How does a nanobody grip a surface made of helix, strand and loop, where exposed backbone sits among charged side chains and a few nonpolar ones? That is the problem posed by this site on a bacterial thioesterase domain-containing protein. Polar groups that give up water need new partners, and nonpolar groups need a close fit.

The target sequence: MNENQAKDAFQQALSSYSQDFGTFFLARLLALEVEYDDHTCRVTMPVKDFEFNPQGSLHGGVIATVLDISMGHLINRHVGPGATLDMNVQYLKPARSGQVVATATFIRQGRQICFVRSEMKDADGALIASATSTWKVL

The starting nanobody: ELQLVESGGGLVQAGGSLTVSCAASGFTFSDNSMGWSRQAPGKERELVAYIAPAGNARYEDTVKGRFTISRDNAKNTLYLQMNSLKPEDTAMYYCARLDGGFELKFYWGQGTQVTVSG

The predicted pose of the binder on its target:
């Protein structure tokens, strides 16, 4: 592991975070960038070796975290505060370098329950992982 | 430090209109859902309207069609336009920032009094 890169990431998170959407400590630690369109939330994460499983690719838990964040930010943007009820993730291809982008969209936007999906792709557009999720809103 | 300051309350005749506003500071206003709650004497506080960061709004049934919530993200200001006011709308109106998932949390100001007579 590149320890200086990990130290820099931690220090940058400590010096720049606030407990809010887009800026919370985990988002800063992973250097997430959040962008919105009318129908999507895209979360971009640079791939760093401190995000790896012991086999040298993005940890499945980190992938799931970014997918969940993308869906939560989509819901917050368009509906309001919500909570994850479930999430199903399929892991399709390892990621070892560059950056990944999770793109969240609504499957169905209900009054109290939202159904959402997110797809994570690498810089070449290959599908790394795909999730569906059910969210309680207000 | 989070601050929410309501203004624009007052006395209005039944059937009249009033706009209340809320100046917000100490957080990223444009990333947070905002709302209005009210508390009439002897009653529990109730959320009457809220608005998501993208502008999608939701209303309690008793105010639908009469009240309009809006936000100006450039000015960090929340509004509630109240039309066709009824004596039942008499309450202290509180600006709120909505937070949480399973447990909805409110951060609210000191309120502005709206009194509807006649």
């Amino acid at each position: 592991m590149n320890e200086n890169q990990a130290k820099d990431a931690f220090q940058q998170a400590l010096s720049s975070y606030s407990q809010d959407f887009g800026t919370f400590f985990l988002a800063r630690l992973l250097a997430l960038e959040v962008e919105y369109d009318d129908h999507t939330c895209r979360v971009t994460m640079p791939v760093k070796d401190f995000e790896f499983n012991p086999q040298g690719s993005l940890h499945g838990g980190v992938i799931a975290t970014v997918l969940d964040i993308s869906m939560g930010h989509l819901i917050n943007r368009h509906v309001g505060p919500g909570a994850t009820l479930d999430m199903n993730v399929q892991y399709l291809k390892p990621a070892r370098s560059g950056q990944v982008v999770a793109t969240a969209t609504f499957i169905r936007q209900g009054r109290q329950i939202c159904f959402v999906r997110s797809e994570m792709k690498d810089a070449d557009g290959a599908l790394i992982a795909s999730a569906t999720s059910t969210w309680k809103v207000l | 430090e989070l601050q929410l300051v309501e203004s624009g309350g007052g006395l209005v005749q039944a059937g009249g209109s009033l706009t209340v506003s809320c100046a917000a500071s100490g957080f990223t206003f444009s990333d947070n859902s905002m709302g209005w709650s009210r508390q009439a004497p002897g009653k529990e506080r109730e959320l009457v309207a809220y608005i998501a960061p993208a502008g999608n709004a939701r209303y309690e049934d008793t105010v639908k069609g009469r009240f309009t919530i809006s936000r100006d993200n450039a000015k960090n200001t929340l509004y509630l336009q109240m039309n066709s006011l009824k004596p039942e709308d008499t309450a202290m109106y509180y600006c709120a920032r909505l937070d949480g998932g399973f447990e909805l949390k409110f951060y609210w100001g000191q309120g502005t009094q709206v009194t509807v007579s006649g």

Numbering runs sequentially along each chain, without an antibody numbering scheme. All structures and outcomes here are computed predictions, and none has been confirmed by experiment.

At the start, the binder's CDR1 loop hydrogen bonds to target D20 and N76. CDR2 lies along target N76 through V79 and reaches R111 and L138, while CDR3 rests against target P81, A83 and L138. Each candidate is built on the current lead, the best design so far, and compared with it.

The first candidate, A52→Y in CDR2, scores far below the starting design. The alanine sits against target H78 and V79, and with tyrosine there the binder can no longer be placed reliably. A space that suits a methyl group probably cannot hold an aromatic ring.

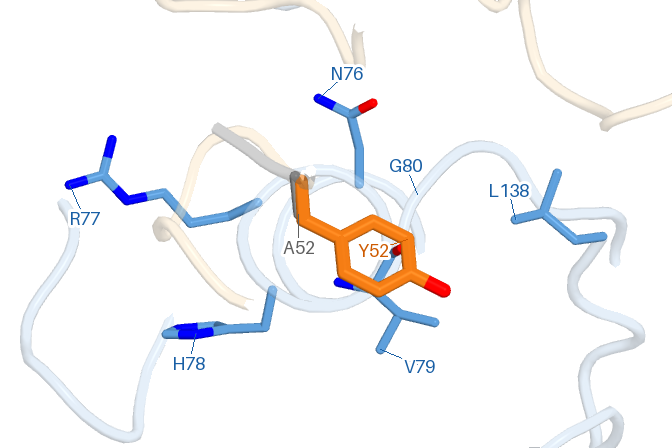
A52→Y laid onto the earlier design's pose, with the old side chain gray, the new one orange, and target N76 through G80 and L138 blue. These views use one predicted model apiece and draw its polar contacts as dashes; the text counts only contacts that most of the models share.

S33→N in CDR1 outperforms the start in silico and becomes the current lead. Serine only grazes target N76, G80 and P81, whereas asparagine hydrogen bonds to N76 and settles against the other two. The longer amide seems to span a gap that the hydroxyl leaves open. Elsewhere, binder framework residue L47 meets target L138, and binder Y50 meets target P81.

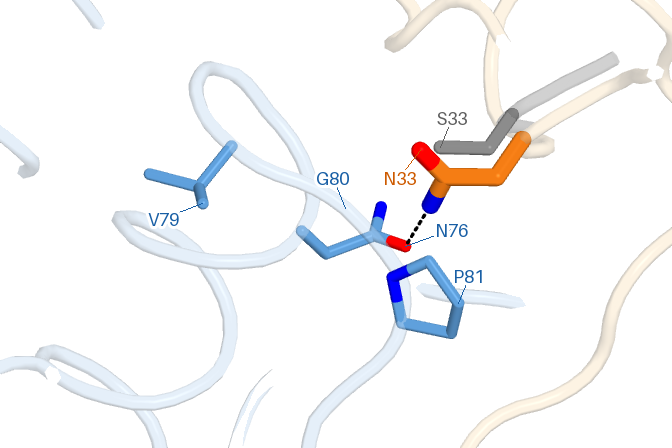
S33→N beside target N76, V79, G80 and P81.

With N32→H, one position earlier in CDR1, predicted affinity is higher, and the mutation is carried forward. In the current lead, the asparagine has only a faint contact with target D20. Histidine both hydrogen bonds to that aspartate and lies against it, suggesting that a larger hydrogen bond donor engages the carboxylate more fully.

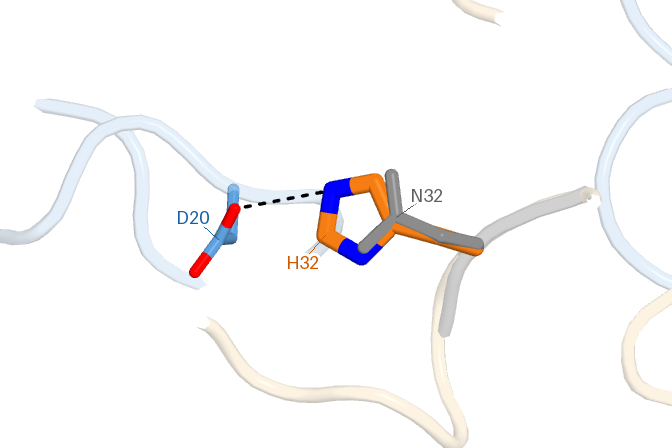
N32→H next to target D20.

The CDR3 mutation G101→S is predicted to bind far more weakly. The glycine's backbone hydrogen bonds to the backbone of target G82, in a strand, and the serine candidate yields no dependable binding arrangement. Glycine fits spaces and backbone angles that other residues cannot, so even a small side chain may disturb this loop.

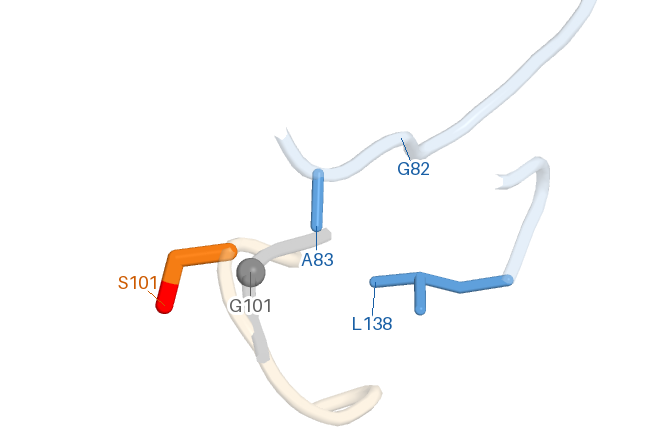
G101→S with target G82, A83 and L138.

Further along CDR3, L104→K underperforms the current lead by a wide margin in silico. Leucine makes nonpolar contact with target P81 and L138, while lysine leaves the complex too uncertain to interpret. The likely cost is bringing a charge that prefers water onto a hydrophobic patch.

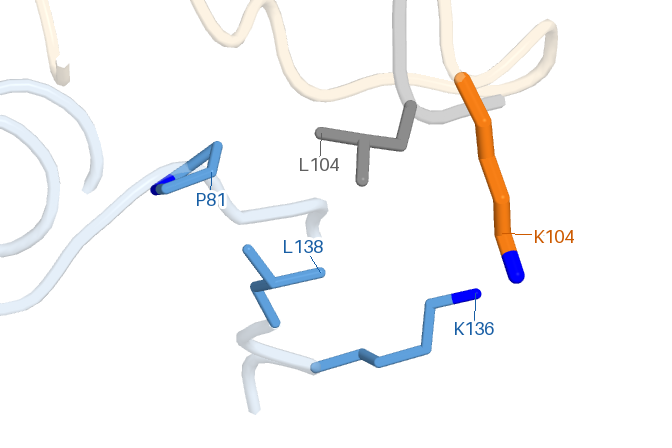
L104→K laid onto the earlier design's pose, near target P81, K136 and L138.

At the same position, L104→V is superior by the score and takes over as the current lead. Valine keeps the contacts with target P81 and L138, and nearby binder F102 gains a backbone hydrogen bond to target K136. A shorter nonpolar side chain may cover the patch while letting the loop settle more comfortably.

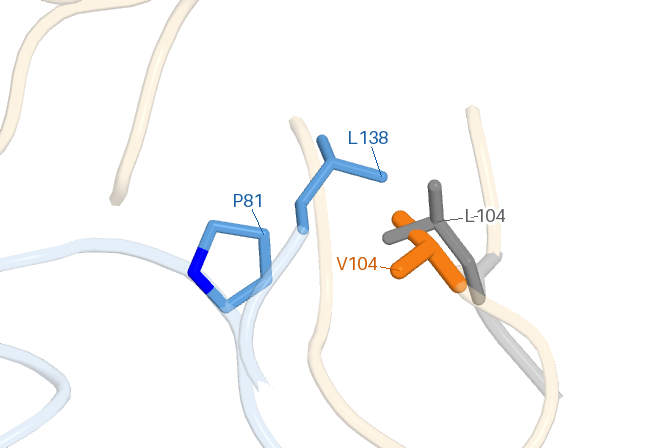
L104→V alongside target P81 and L138.

Y50→I in CDR2 lowers the predicted affinity, so tyrosine stays. Its ring lies against target P81 and L138, and it now hydrogen bonds to the L138 backbone. Isoleucine hardly reaches that leucine, and a new contact between binder L98 and target L138 does not make up the difference. The position appears to reward tyrosine's reach and polar tip beyond simple hydrophobicity.

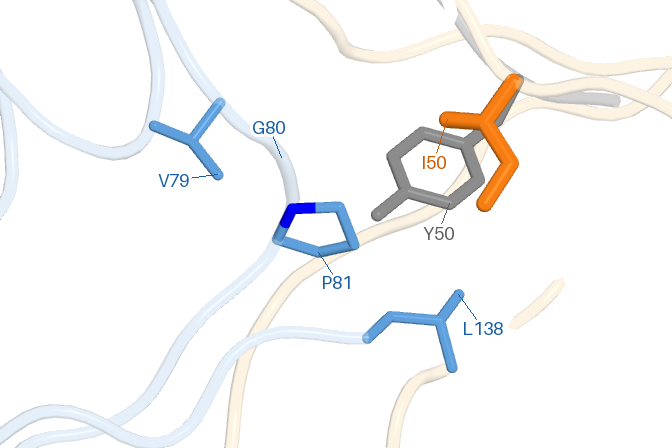
Y50→I among target V79, G80, P81 and L138.

The candidate carrying L98→Y in CDR3 is far inferior by the score. Leucine rests on target P81, and the tyrosine version has no trustworthy placement on the target. Binder N33, Y50 and V104 also gather around that proline, so a larger, rigid ring plausibly overcrowds the area.

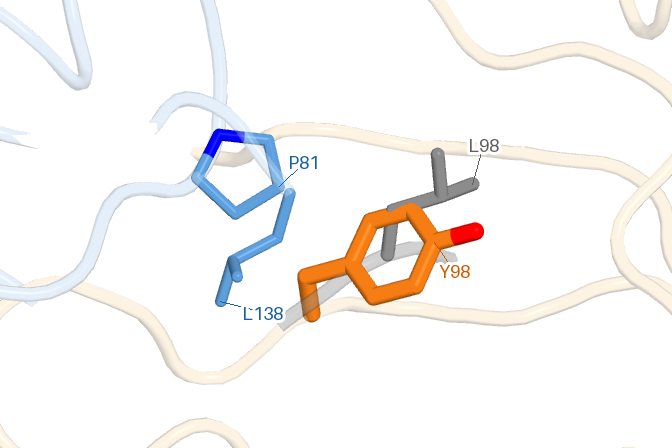
L98→Y near target P81 and L138.

G100→E, also in CDR3, scores far below the current lead. Glycine just brushes target P81 and G82. Glutamate makes fuller contact with both and with target F21, while binder F102 reaches target L85. These added contacts do not explain the drop, though partly burying a charge or losing glycine's flexibility could.

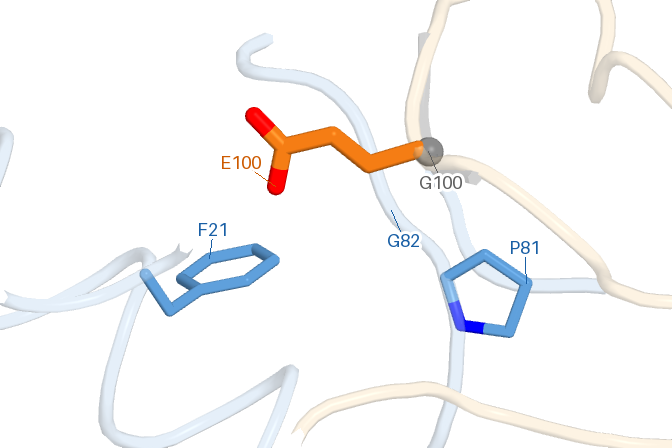
G100→E with target F21, P81 and G82.

The next candidate combines H32→R in CDR1, N56→K in CDR2 and L98→I in CDR3, and it is predicted to bind more tightly. All three mutations pass into the current lead. Where histidine offers target D20 a hydrogen bond, arginine forms a salt bridge and also hydrogen bonds to the backbone of target Q19. Lysine trades asparagine's hydrogen bond to the target H78 backbone for one to target Q109. Isoleucine keeps leucine's contact with target P81 and adds L138.

The surroundings adjust too. Binder T28 gains a hydrogen bond to target D20, and binder D31 meets target F21. Binder N33 loses a hydrogen bond to the backbone of target N76 while remaining bonded to that residue, and binder V104 leaves target P81. Charge pairing and broader nonpolar coverage are both plausible benefits, but no single mutation can take the credit.

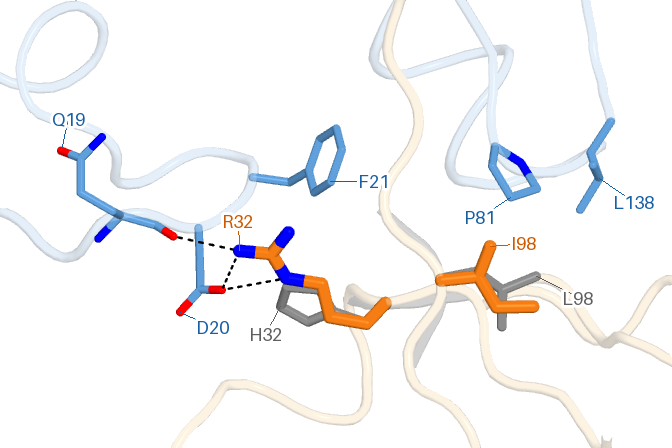
H32→R and L98→I with target Q19, D20, F21, P81 and L138.

Another combination, N33→D in CDR1 with D99→E and G101→S in CDR3, underperforms heavily in silico. In the current lead, binder N33 hydrogen bonds to target N76 and touches G80 and P81, binder D99 skims target P81, and binder G101 pairs with the target G82 backbone. The mutated complex cannot be modelled with confidence. G101→S is damaging alone in an earlier lead and may be enough to explain this, so the effects of the other two remain unresolved.

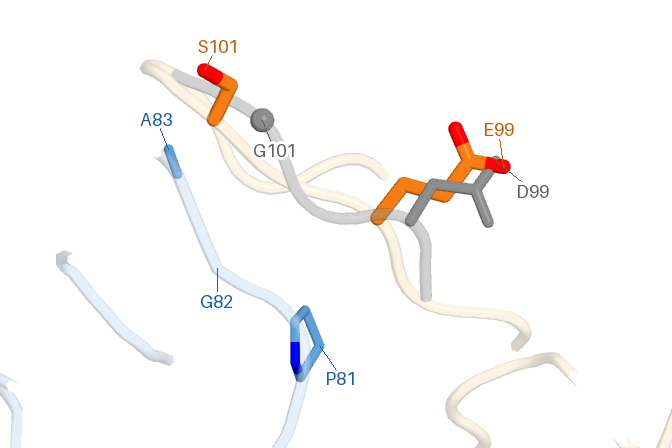
G101→S and D99→E laid onto the earlier design's pose, by target P81, G82 and A83.

With G101→L in CDR3, predicted affinity is much lower. Leucine preserves the backbone hydrogen bond to target G82 and adds another to target T84, while binder R58 gains one to the target L138 backbone. Nothing in these contacts accounts for the loss, but they do show that keeping the G82 bond is not sufficient.

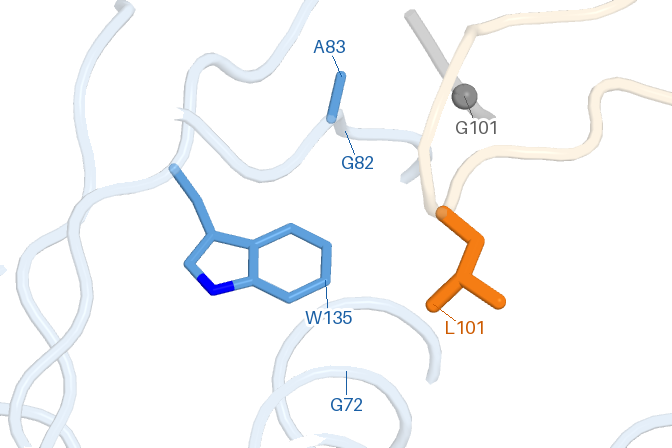
G101→L amid target G72, G82, A83 and W135.

G101→P likewise scores far below the current lead. Proline, which has no backbone NH to donate, loses the hydrogen bond to target G82 and instead presses against target P81, G82, A83 and K136. Binder F102 gains contacts with target A83, L85 and K136, but binder L47 leaves target L138, and binder Y50 and I98 leave target P81. Since serine, leucine and proline all fare badly, glycine's tiny size or conformational freedom is probably what matters.

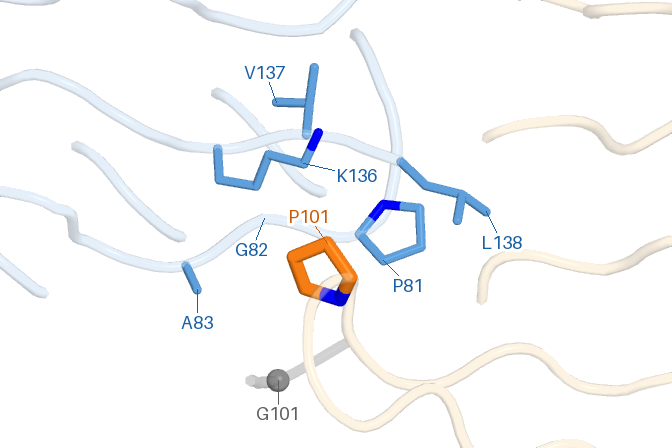
G101→P with the old binder laid onto the new pose, showing target P81 through A83 and K136 through L138.

Next door, F102→M scores about level with the current lead, which stays in place. Phenylalanine by now makes only marginal contact with target A83. Methionine fits against target A83 and L85 and forms a backbone hydrogen bond to K136, but binder D31 ends up near the similarly negative target D20. The gains and the repulsion may cancel, or this position may simply contribute little.

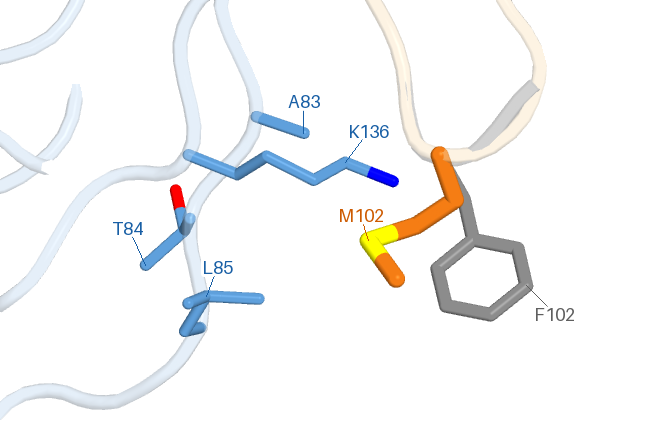
F102→M beside target A83, T84, L85 and K136.

Back in CDR2, the P53→W candidate is predicted to bind much more weakly. Proline nestles against target N76 and R77, and tryptophan keeps both while extending to target F21 and Y36. Binder G101 adds a backbone bond to target T84, and binder V104 touches target P81 and G82. However, binder D31 loses its contact with target F21 and its backbone hydrogen bond to N76. The bulky indole may displace CDR1, and CDR2 may miss proline's rigidity.

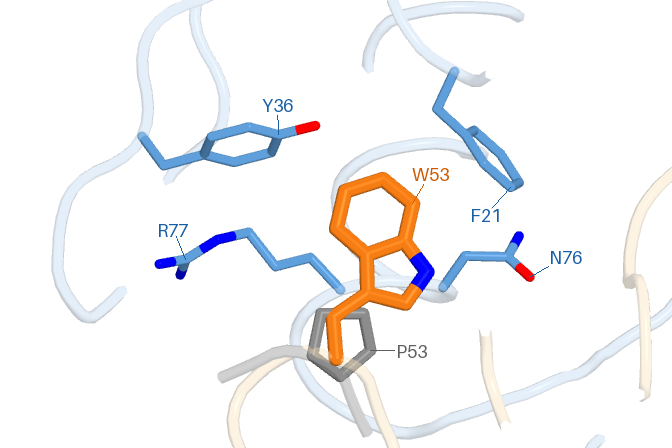
P53→W with target F21, Y36, N76 and R77.

The neighboring mutation A54→Y is inferior by the score. Alanine touches target R77 and H78 and makes a backbone-to-backbone hydrogen bond with R77. Tyrosine retains the R77 interactions but exchanges the close fit against H78 for a backbone hydrogen bond, and binder K56 also bonds to that histidine's backbone. The snug methyl group may be worth more than the added polar contacts, though the contacts alone do not settle it.

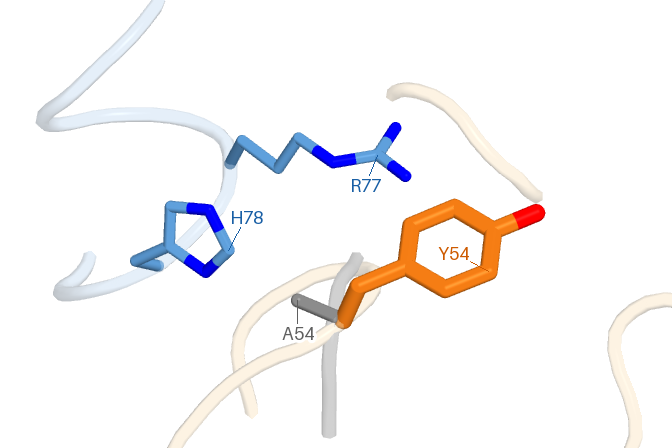
A54→Y next to target R77 and H78.

The best design overall is the candidate that adds H32→R, N56→K and L98→I to the earlier accepted mutations. It differs from the start by N32→R, S33→N, N56→K, L98→I and L104→V, scores far above it, and has a confidently predicted interface.

Its sequence: ELQLVESGGGLVQAGGSLTVSCAASGFTFSDRNMGWSRQAPGKERELVAYIAPAGKARYEDTVKGRFTISRDNAKNTLYLQMNSLKPEDTAMYYCARIDGGFEVKFYWGQGTQVTVSG

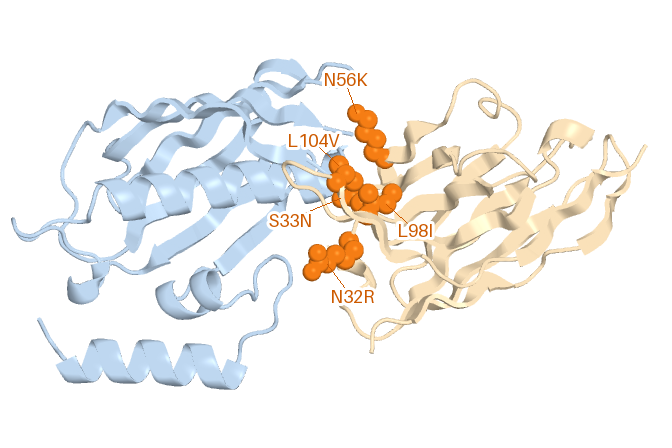
The whole final complex, with the target pale blue, the binder pale orange and the side chains that differ from the start as orange spheres.

What does this target want from a binder? The predictions favor a fitted nonpolar cover over target P81 and L138, supplied by binder L47, Y50, I98 and V104. That means a ring with a polar tip at 50 and compact aliphatic side chains at 98 and 104. Around that cover they favor polar groups long enough to reach a partner: asparagine at 33 for target N76, and a donor such as histidine or arginine at 32 for target D20. Lysine at 56 reaches target Q109, although binder R32, K56 and I98 are supported only as a set.

Where backbone meets backbone, the predictions favor small residues, with alanine at binder position 54 against target R77 and glycine at 101 against target G82. They also favor keeping binder A52, P53 and G100, while position 102 accepts either phenylalanine or methionine. The changes they argue against are large aromatics at 52, 53, 54 or 98, lysine at 104, glutamate at 100 and replacing the glycine at 101, even when the larger residue makes new contacts.